# Tuning a nanobody against an HD domain protein

The target is an HD domain protein from Syntrophorhabdus, possibly one domain of a longer chain: MMRRGIGTYRLNRTESRIFRLARPYLQVRDNELHAQNAVEFALKLLTFYDAERAVVIPAMILHDVGWSRVSEEITRKASRPHGDRQLARVHEAEGVKIGRKILEEVGYDEIRTAEILAIIDGHDTRDETLSINDRIVKDSDKLTRFAKNFWFWTGQLPMEPEELAGTLEGMIDQWFFLPESKEMARVEIARRRLEMDNRDVAPK

The starting binder is a 116-residue nanobody: EVQLVESGGGLVQAGGSLGLSCSASGLTVSNFPTGWYRQAPGKQREFVARIWPRGATDYADTVKGRFTISRDNAKNTVYLQMNSLKPEDTAVYYCSSGLDMSFSYWGQGTLVTVSS

Structure prediction before any mutation:
């Protein structure tokens, strides 16, 4: 079954313009798909929390655009498990530069622009959150690891799928800031486990 | 509380050998990719070796054939055996366990000095 992303039908006109401007910078590491999944999770979380959509959704669209400016050597180092915090800072800094350019081109509100760029600057490397907006961005980014089409589930990790599911499930309470993020993560794990059960019993 | 504690660092002559240990509490090392990183003064931290939950291993090109990572699940400990040491191997060695940088635990490090 072809997986459908959110596309642009749930985005407003300004958000859709931001996405179109960001798309050229999202053509590495499956980042366009990652951004779509992250936005989908963020839109759901926005229904549960009093947060500012005009900050959260542009931040989700733009948070990984900086990987387009990262050398192949740095990308390989940062793509490994554990990562390297200093190397991850590179994509965050480049993301601020690209994000500023895009938000200025659409004439975005200056105060909201500053907050969006602050969220991008440290979205992977800053442990403490700046706001409810930042908590949603960080949690939405983390939720993408649980999505079926994230690379964890494609057989590229030398882990059995049930080992991966158990590992991720065991970390939910420590990893997420928001109660609804934790519930959404549990739902995704349950879905992954159902998919494993169907595969195990299906005719070959 | 998750803790990773490195031990076994010290001073060793070039060409010598040294074994490092990473003892974990608050997590089970066989459930995560667990590995070693090192940082020399004034340089970026770099990957050294990693062992996966099912026992597969990865090594940096600069240490292949000289270093061996292993794990003892009963002791919840990961080891790095370093042979044929060179002055370039001088660094603080860190243990890390986790799936990506946003969800990883780190030890405080142990210093290895290789004298010429």
């Amino acid at each position: 079954m072809m997986r459908r992303g959110i596309g642009t039908y749930r985005l407003n006109r300004t958000e859709s313009r931001i996405f179109r401007l960001a798309r050229p910078y999202l053509q590495v590491r499956d980042n366009e798909l990652h951004a779509q999944n992250a936005v989908e999770f963020a839109l759901k979380l926005l229904t549960f929390y009093d947060a500012e959509r005009a900050v959260v959704i542009p931040a989700m669209i733009l948070h990984d655009v900086g990987w387009s400016r990262v050398s192949e050597e740095i990308t390989r180092k940062a793509s490994r498990p554990h990562g390297d915090r200093q190397l991850a800072r590179v994509h965050e800094a480049e993301g601020v530069k690209i994000g500023r350019k895009i938000l200025e081109e659409v004439g975005y509100d200056e105060i909201r622009t500053a907050e969006i760029l602050a969220i991008i600057d440290g979205h992977d490397t800053r442990d403490e959150t700046l706001s409810i907006n930042d908590r949603i961005v960080k949690d939405s980014d983390k939720l993408t690891r649980f999505a079926k089409n994230f690379w964890f589930w494609t057989g590229q990790l030398p882990m059995e799928p049930e080992e991966l599911a158990g590992t991720l499930e065991g970390m939910i309470d420590q990893w997420f800031f928001l109660p609804e993020s934790k519930e959404m993560a549990r739902v995704e794990i349950a879905r992954r486990r159902l998919e494993m059960d169907n595969r195990d019993v299906a005719p070959k | 509380e998750v803790q990773l504690v490195e031990s076994g660092g010290g001073l060793v002559q070039a060409g010598g050998s040294l074994g490092l240990s990473c003892s974990a509490s608050g997590l089970t090392v066989s459930n995560f990719p667990t590995g070693w990183y090192r940082q020399a003064p004034g340089k970026q931290r770099e990957f050294v070796a990693r062992i996966w939950p099912r026992g597969a291993t990865d090594y940096a090109d600069t240490v292949k054939g000289r270093f061996t990572i292993s794990r003892d699940n009963a002791k919840n400990t990961v080891y790095l055996q370093m042979n044929s040491l060179k002055p370039e191997d001088t660094a603080v060695y860190y243990c890390s366990s986790g799936l990506d940088m946003s969800f990883s635990y780190w030890g405080q490090g142990t210093l290895v000095t290789v004298s010429s």

Numbering runs sequentially along each chain, without an antibody numbering scheme. None of these binders has been made or assayed, so structures and outcomes alike are computed.

On the target, the site includes a loop around P81 and H82, a second loop from L157 to E160, and a helical surface carrying T167, M171 and W175, with R145 and D124 nearby. The nanobody reaches it with all three binding loops (CDRs) and framework residue Y37. Each design below makes one substitution in the incumbent, the best design so far.

## D100K

D100K is predicted to make the binder inferior to the incumbent. In CDR3, D100 forms a salt bridge with the target's R145. Lysine reverses the charge, probably turning attraction into repulsion, and the variant has no reliable binding pose.

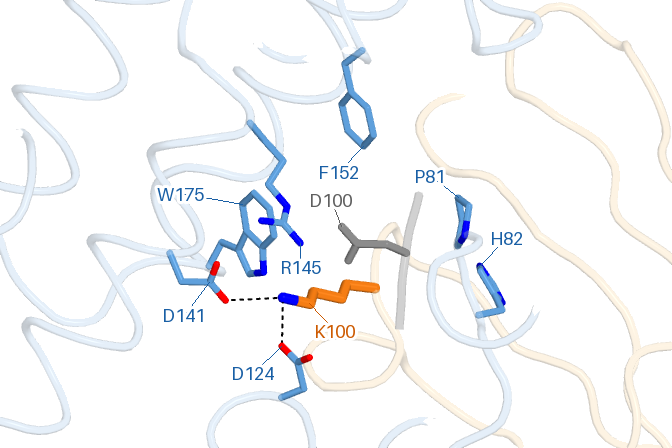
D100K near the target's R145 and W175, with the old side chain gray, the new one orange and target residues blue. Each close-up shows one of several predicted models, with close polar atoms joined by dashes; the discussion ignores those that don't recur across predictions.

## W52L

The W52L variant shows reduced binding in the model. W52, in CDR2, lies against the target's P81, L157 and P158, spanning both loops. Leucine is still hydrophobic but may be too small to replace that broad ring, and no convincing complex emerges.

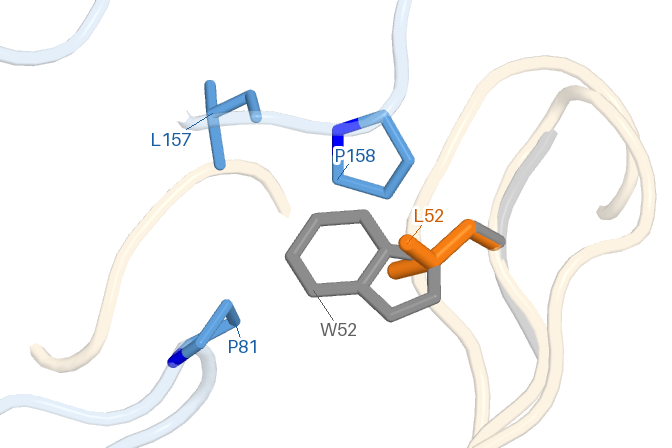
W52L laid onto the earlier design's pose, beside the target's P81, L157 and P158.

## G98E

The G98E mutant is expected to bind less avidly than the incumbent. G98, in CDR3, hydrogen bonds through its backbone to the target's H82. With glutamate the pose becomes uncertain, perhaps because so close an approach leaves no room for a long, charged side chain.

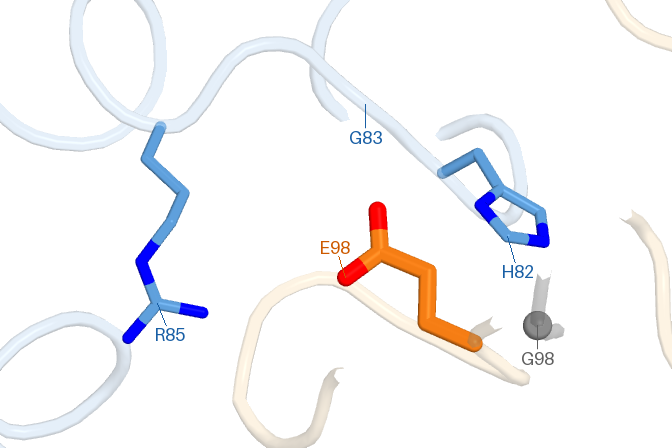
G98E beside the target's H82, G83 and R85.

## P53W

For binding the target, P53W is computed to be a step down. P53, in CDR2, rests on the target's M159. Tryptophan adds bulk and removes proline's restraint on the backbone, and either could explain why the variant finds no dependable pose.

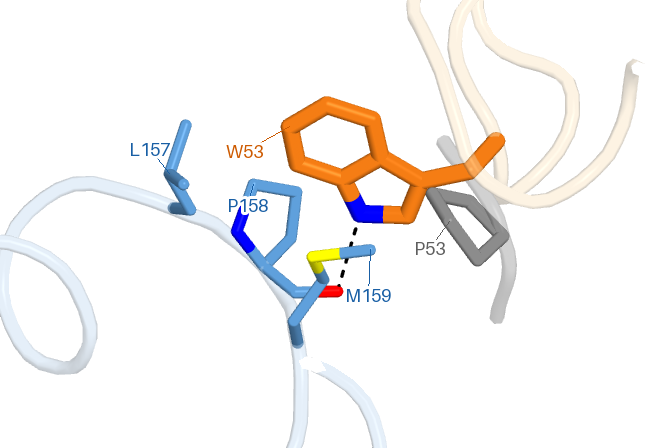
P53W near the target's L157, P158 and M159.

## S96A

The S96A variant shows greatly improved predicted binding and becomes the incumbent. At the base of CDR3, serine and alanine both touch the target's H82. The new contacts appear further along the loop, where D100 now leans on the target's W175 and S102 hydrogen bonds to it. Dropping the hydroxyl may let CDR3 settle more favorably.

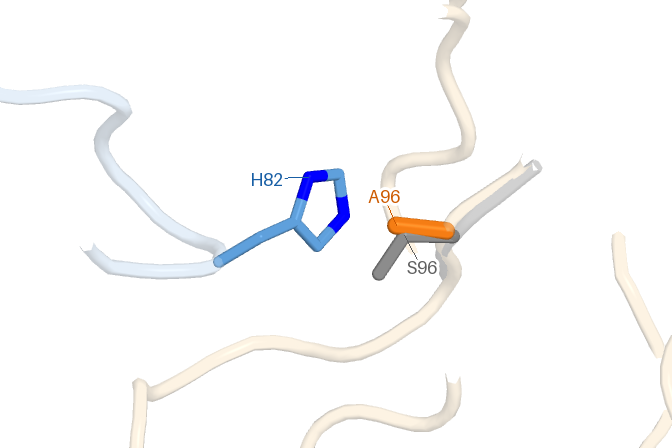
S96A beside the target's H82.

## S104A

The S104A mutant is expected to hold the target less tightly than the incumbent. This is the same chemical change at the other end of CDR3, and again both residues touch the target's H82. The contacts do not explain the loss.

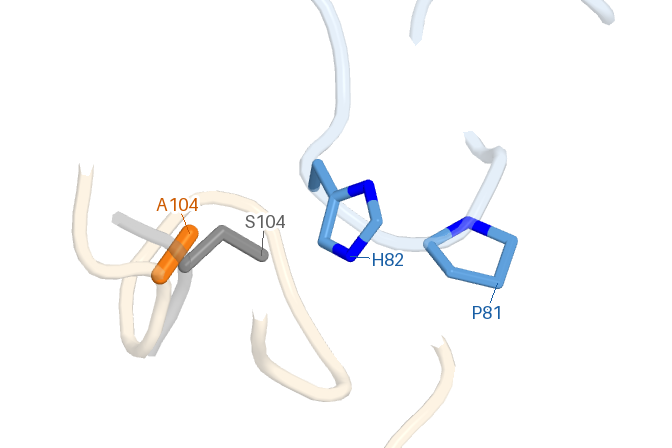
S104A near the target's P81 and H82.

## S97D

S97D is predicted to leave the binder far behind the incumbent. S97, in CDR3, only grazes the target's H82, yet aspartate leaves no trustworthy pose. A larger, charged group may be hard to accommodate between A96 and G98, which both engage that histidine.

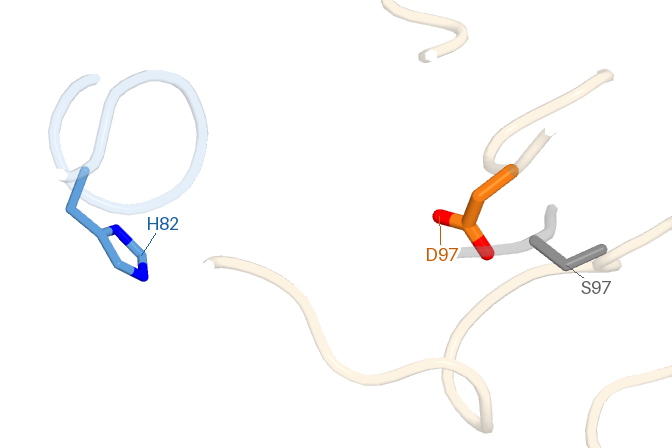
S97D beside the target's H82.

## M101V

The M101V variant shows improved binding in the model and takes over as incumbent, keeping S96A. In the previous incumbent, CDR3's M101 contacts the target's G83, A88 and D124 and shares a backbone hydrogen bond with P81.

Valine keeps G83 and D124, gives up A88, and gains both packing and a backbone hydrogen bond with R85. The bond to P81 passes to the binder's D100. A shorter, branched side chain seems to seat the loop better here.

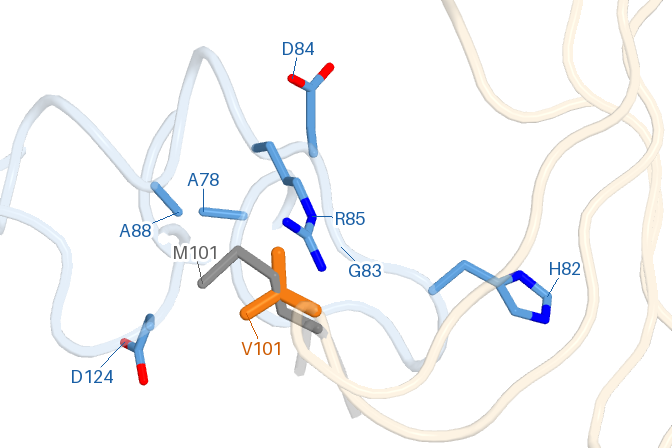
M101V among the target's G83, R85, A88 and D124.

## R54G

The R54G mutant is expected to bind about as well as the incumbent, which stays in place. In the incumbent, CDR2's R54 lies along the target's E162 and E163, with a backbone hydrogen bond to E163. Glycine hardly reaches E163, and P53 loses touch with it too, while W52 gains contact with the target's L157. Despite its acidic neighbors, the arginine appears to add little overall.

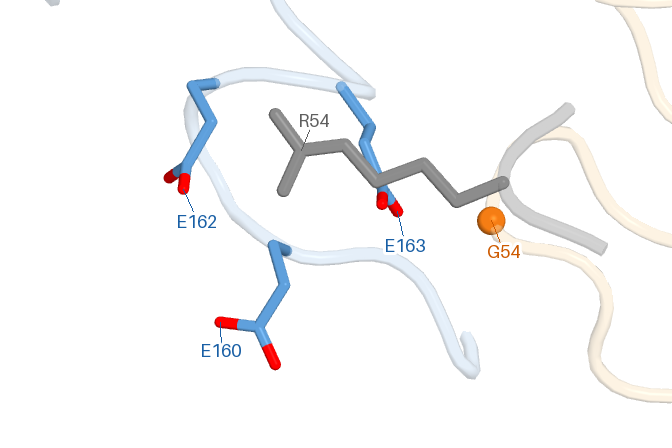
R54G near the target's E160, E162 and E163.

## V101A

V101A is computed to make the binder much weaker than the incumbent. Alanine retains valine's contacts with the target's G83 and R85, including the hydrogen bond, but no longer reaches D124. The binder's L99 also loses T167 and D100 loses its packing on W175, although R54 picks up E160. Of the three residues tried here, valine seems the best fit, compact yet large enough to support the loop.

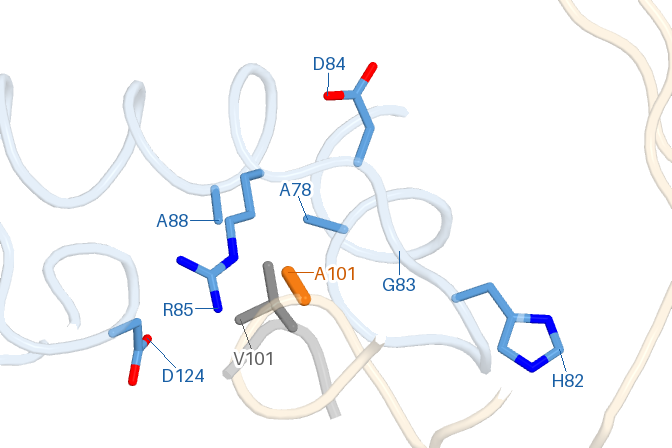
V101A among the target's G83, R85 and D124.

## P33A

The P33A variant shows sharply reduced predicted binding. P33, in CDR1, sits against the target's P81 and makes a backbone hydrogen bond to H82. Alanine keeps the bond but loses the packing. V101 also loses its bond to the target's R85, while W52 gains L157. Proline's ring probably supplies both a snug nonpolar contact and useful rigidity.

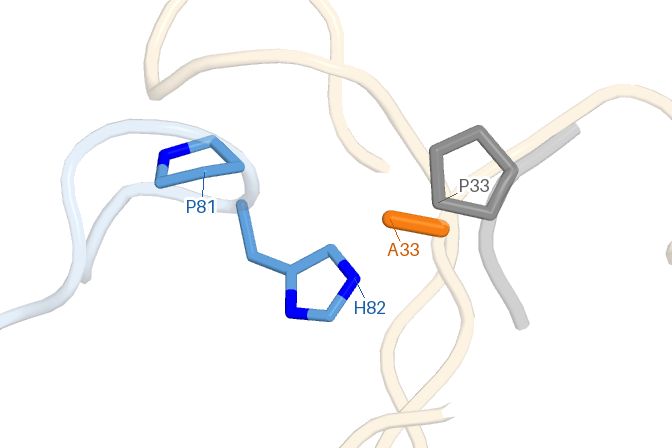
P33A beside the target's P81 and H82.

## P53Y

The P53Y mutant is expected to bind far less avidly than the incumbent. P53 now nestles against both M159 and E163 of the target. Tyrosine, like tryptophan, yields no credible pose, suggesting that an aromatic ring is too much for this spot.

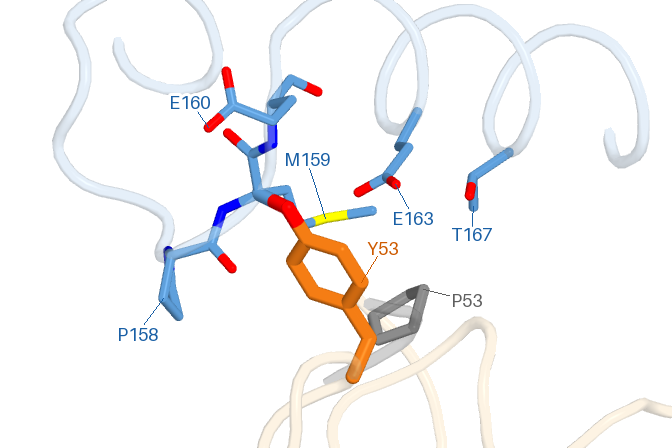
P53Y near the target's M159, E163 and T167.

## P53L

P53L is predicted to be inferior to the incumbent. Leucine preserves the contacts with the target's M159 and E163, but the surroundings shift. R54 trades its backbone hydrogen bond to E163 for a salt bridge, Y105 gains a hydrogen bond to Q174, and D100 loses its backbone bond to P81. All three replacements fall short, so proline's compact, constrained shape probably matters.

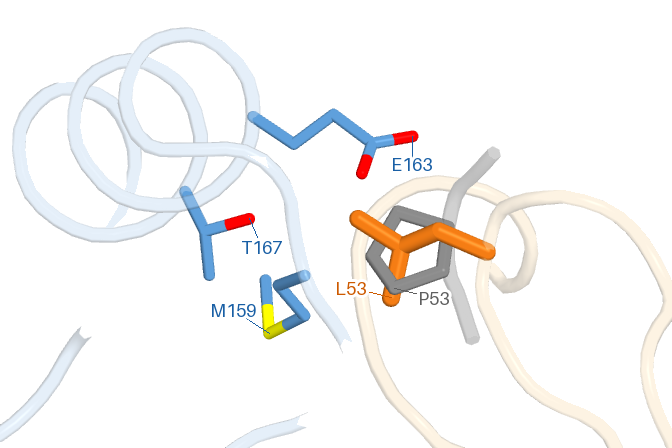
P53L beside the target's M159, E163 and T167.

## S97R

The S97R variant shows a large drop in modelled binding. Serine's light touch on the target's H82 gives way to a complex with no settled arrangement. Since aspartate fares similarly, the trouble is probably size or charge of either sign.

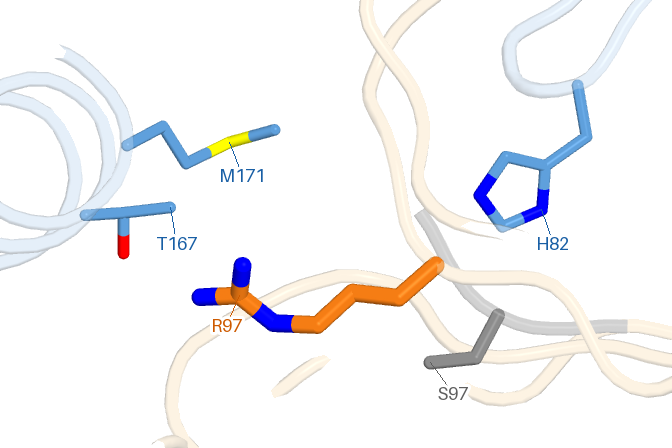
S97R near the target's H82, T167 and M171.

## S102D

The S102D mutant is expected to bind more weakly than the incumbent. S102, in CDR3, hydrogen bonds to the target's W175. Aspartate keeps that bond and adds packing and a backbone bond to the same residue, but brings a negative charge close to the target's D124. Repulsion plausibly outweighs the extra contacts.

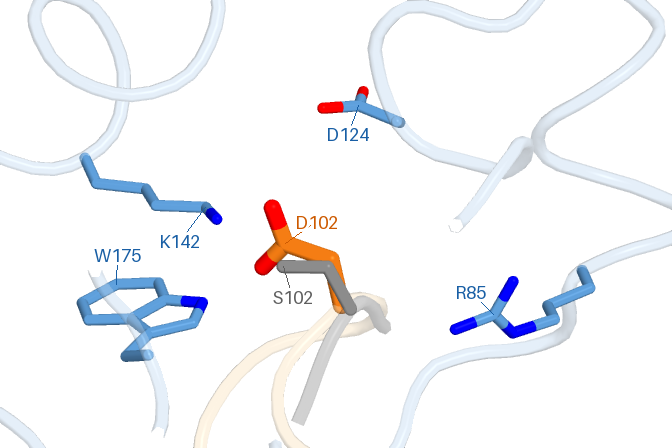
S102D near the target's D124, K142 and W175.

## D100N

D100N is computed to put the binder below the incumbent. D100 has its salt bridge to the target's R145, a backbone bond with P81 and packing against W175. Asparagine is similar in shape but neutral, and merely brushes H82, R145 and W175. Together with D100K, this points to the negative charge as the useful feature.

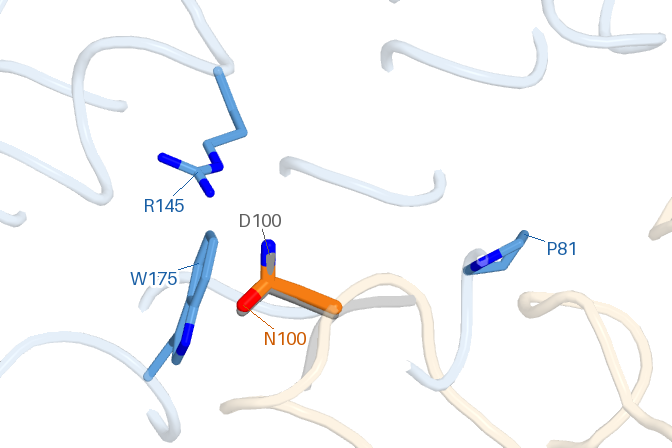
D100N among the target's P81, R145 and W175.

## D58I

The D58I variant shows reduced predicted binding. D58, in CDR2, makes only glancing contact with the target's P158, and isoleucine makes no lasting contact at all. The binder's V101 also loses its hydrogen bond to R85. The effect may be indirect, as the local contacts explain little.

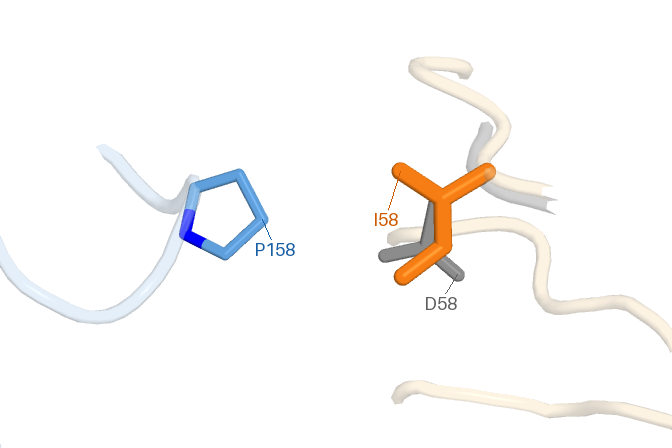
D58I near the target's P158.

## N31I

The N31I mutant is expected to bind more avidly than the incumbent, and replaces it. In CDR1, asparagine and isoleucine make the same backbone hydrogen bond to the target's T167. A nonpolar side chain may suit the neighboring helix surface, but no new contact accounts for the gain.

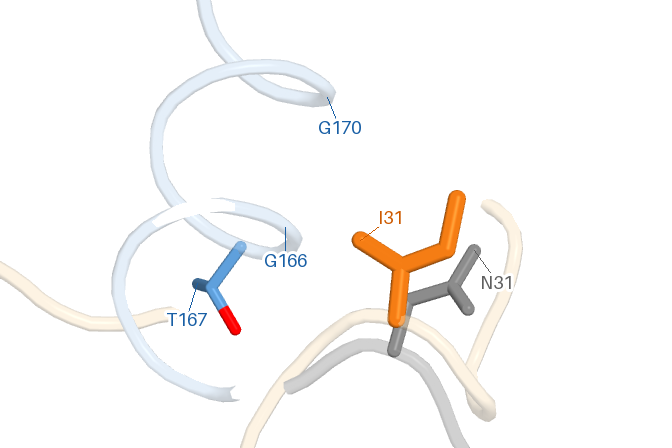
N31I beside the target's G166, T167 and G170.

## The final design

The best design overall carries N31I/S96A/M101V: EVQLVESGGGLVQAGGSLGLSCSASGLTVSIFPTGWYRQAPGKQREFVARIWPRGATDYADTVKGRFTISRDNAKNTVYLQMNSLKPEDTAVYYCASGLDVSFSYWGQGTLVTVSS

It is predicted to bind far better than the starting nanobody, and its interface is modelled with confidence.

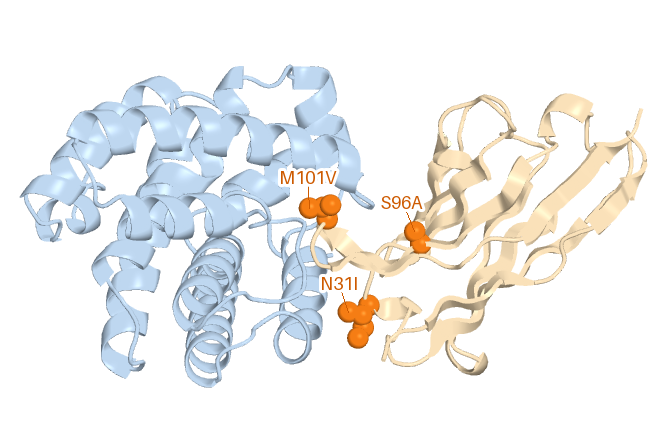
The final complex, with the target pale blue, the binder pale orange and the side chains that differ from the start shown as orange spheres.

## What this target wants

The predictions favor a close fit around the target's P81 and H82. Binder residues P33, Y37, A96, G98 and W106 surround H82, while P33 and W52 cover P81. The preferred choices are proline at 33, alanine at 96, glycine at 98, serine at 97 and 104, and tryptophan at 52, which reaches across to the target's second loop. Proline at 53 suits M159 and E163.

In CDR3, the predictions favor aspartate at 100 for the target's R145, a medium, branched valine at 101 against G83 and R85, and a neutral hydrogen-bonding serine at 102 for W175. The binder's F32, L99 and F103 cover the helical surface around M171, though none of them is varied here. Isoleucine is preferred to asparagine at 31, and position 54 tolerates losing its side chain.

The changes predicted to weaken binding include charged residues at 97, 98 or 102, larger residues at 53, smaller ones at 52 or 101, isoleucine at 58, and loss of the negative charge at 100.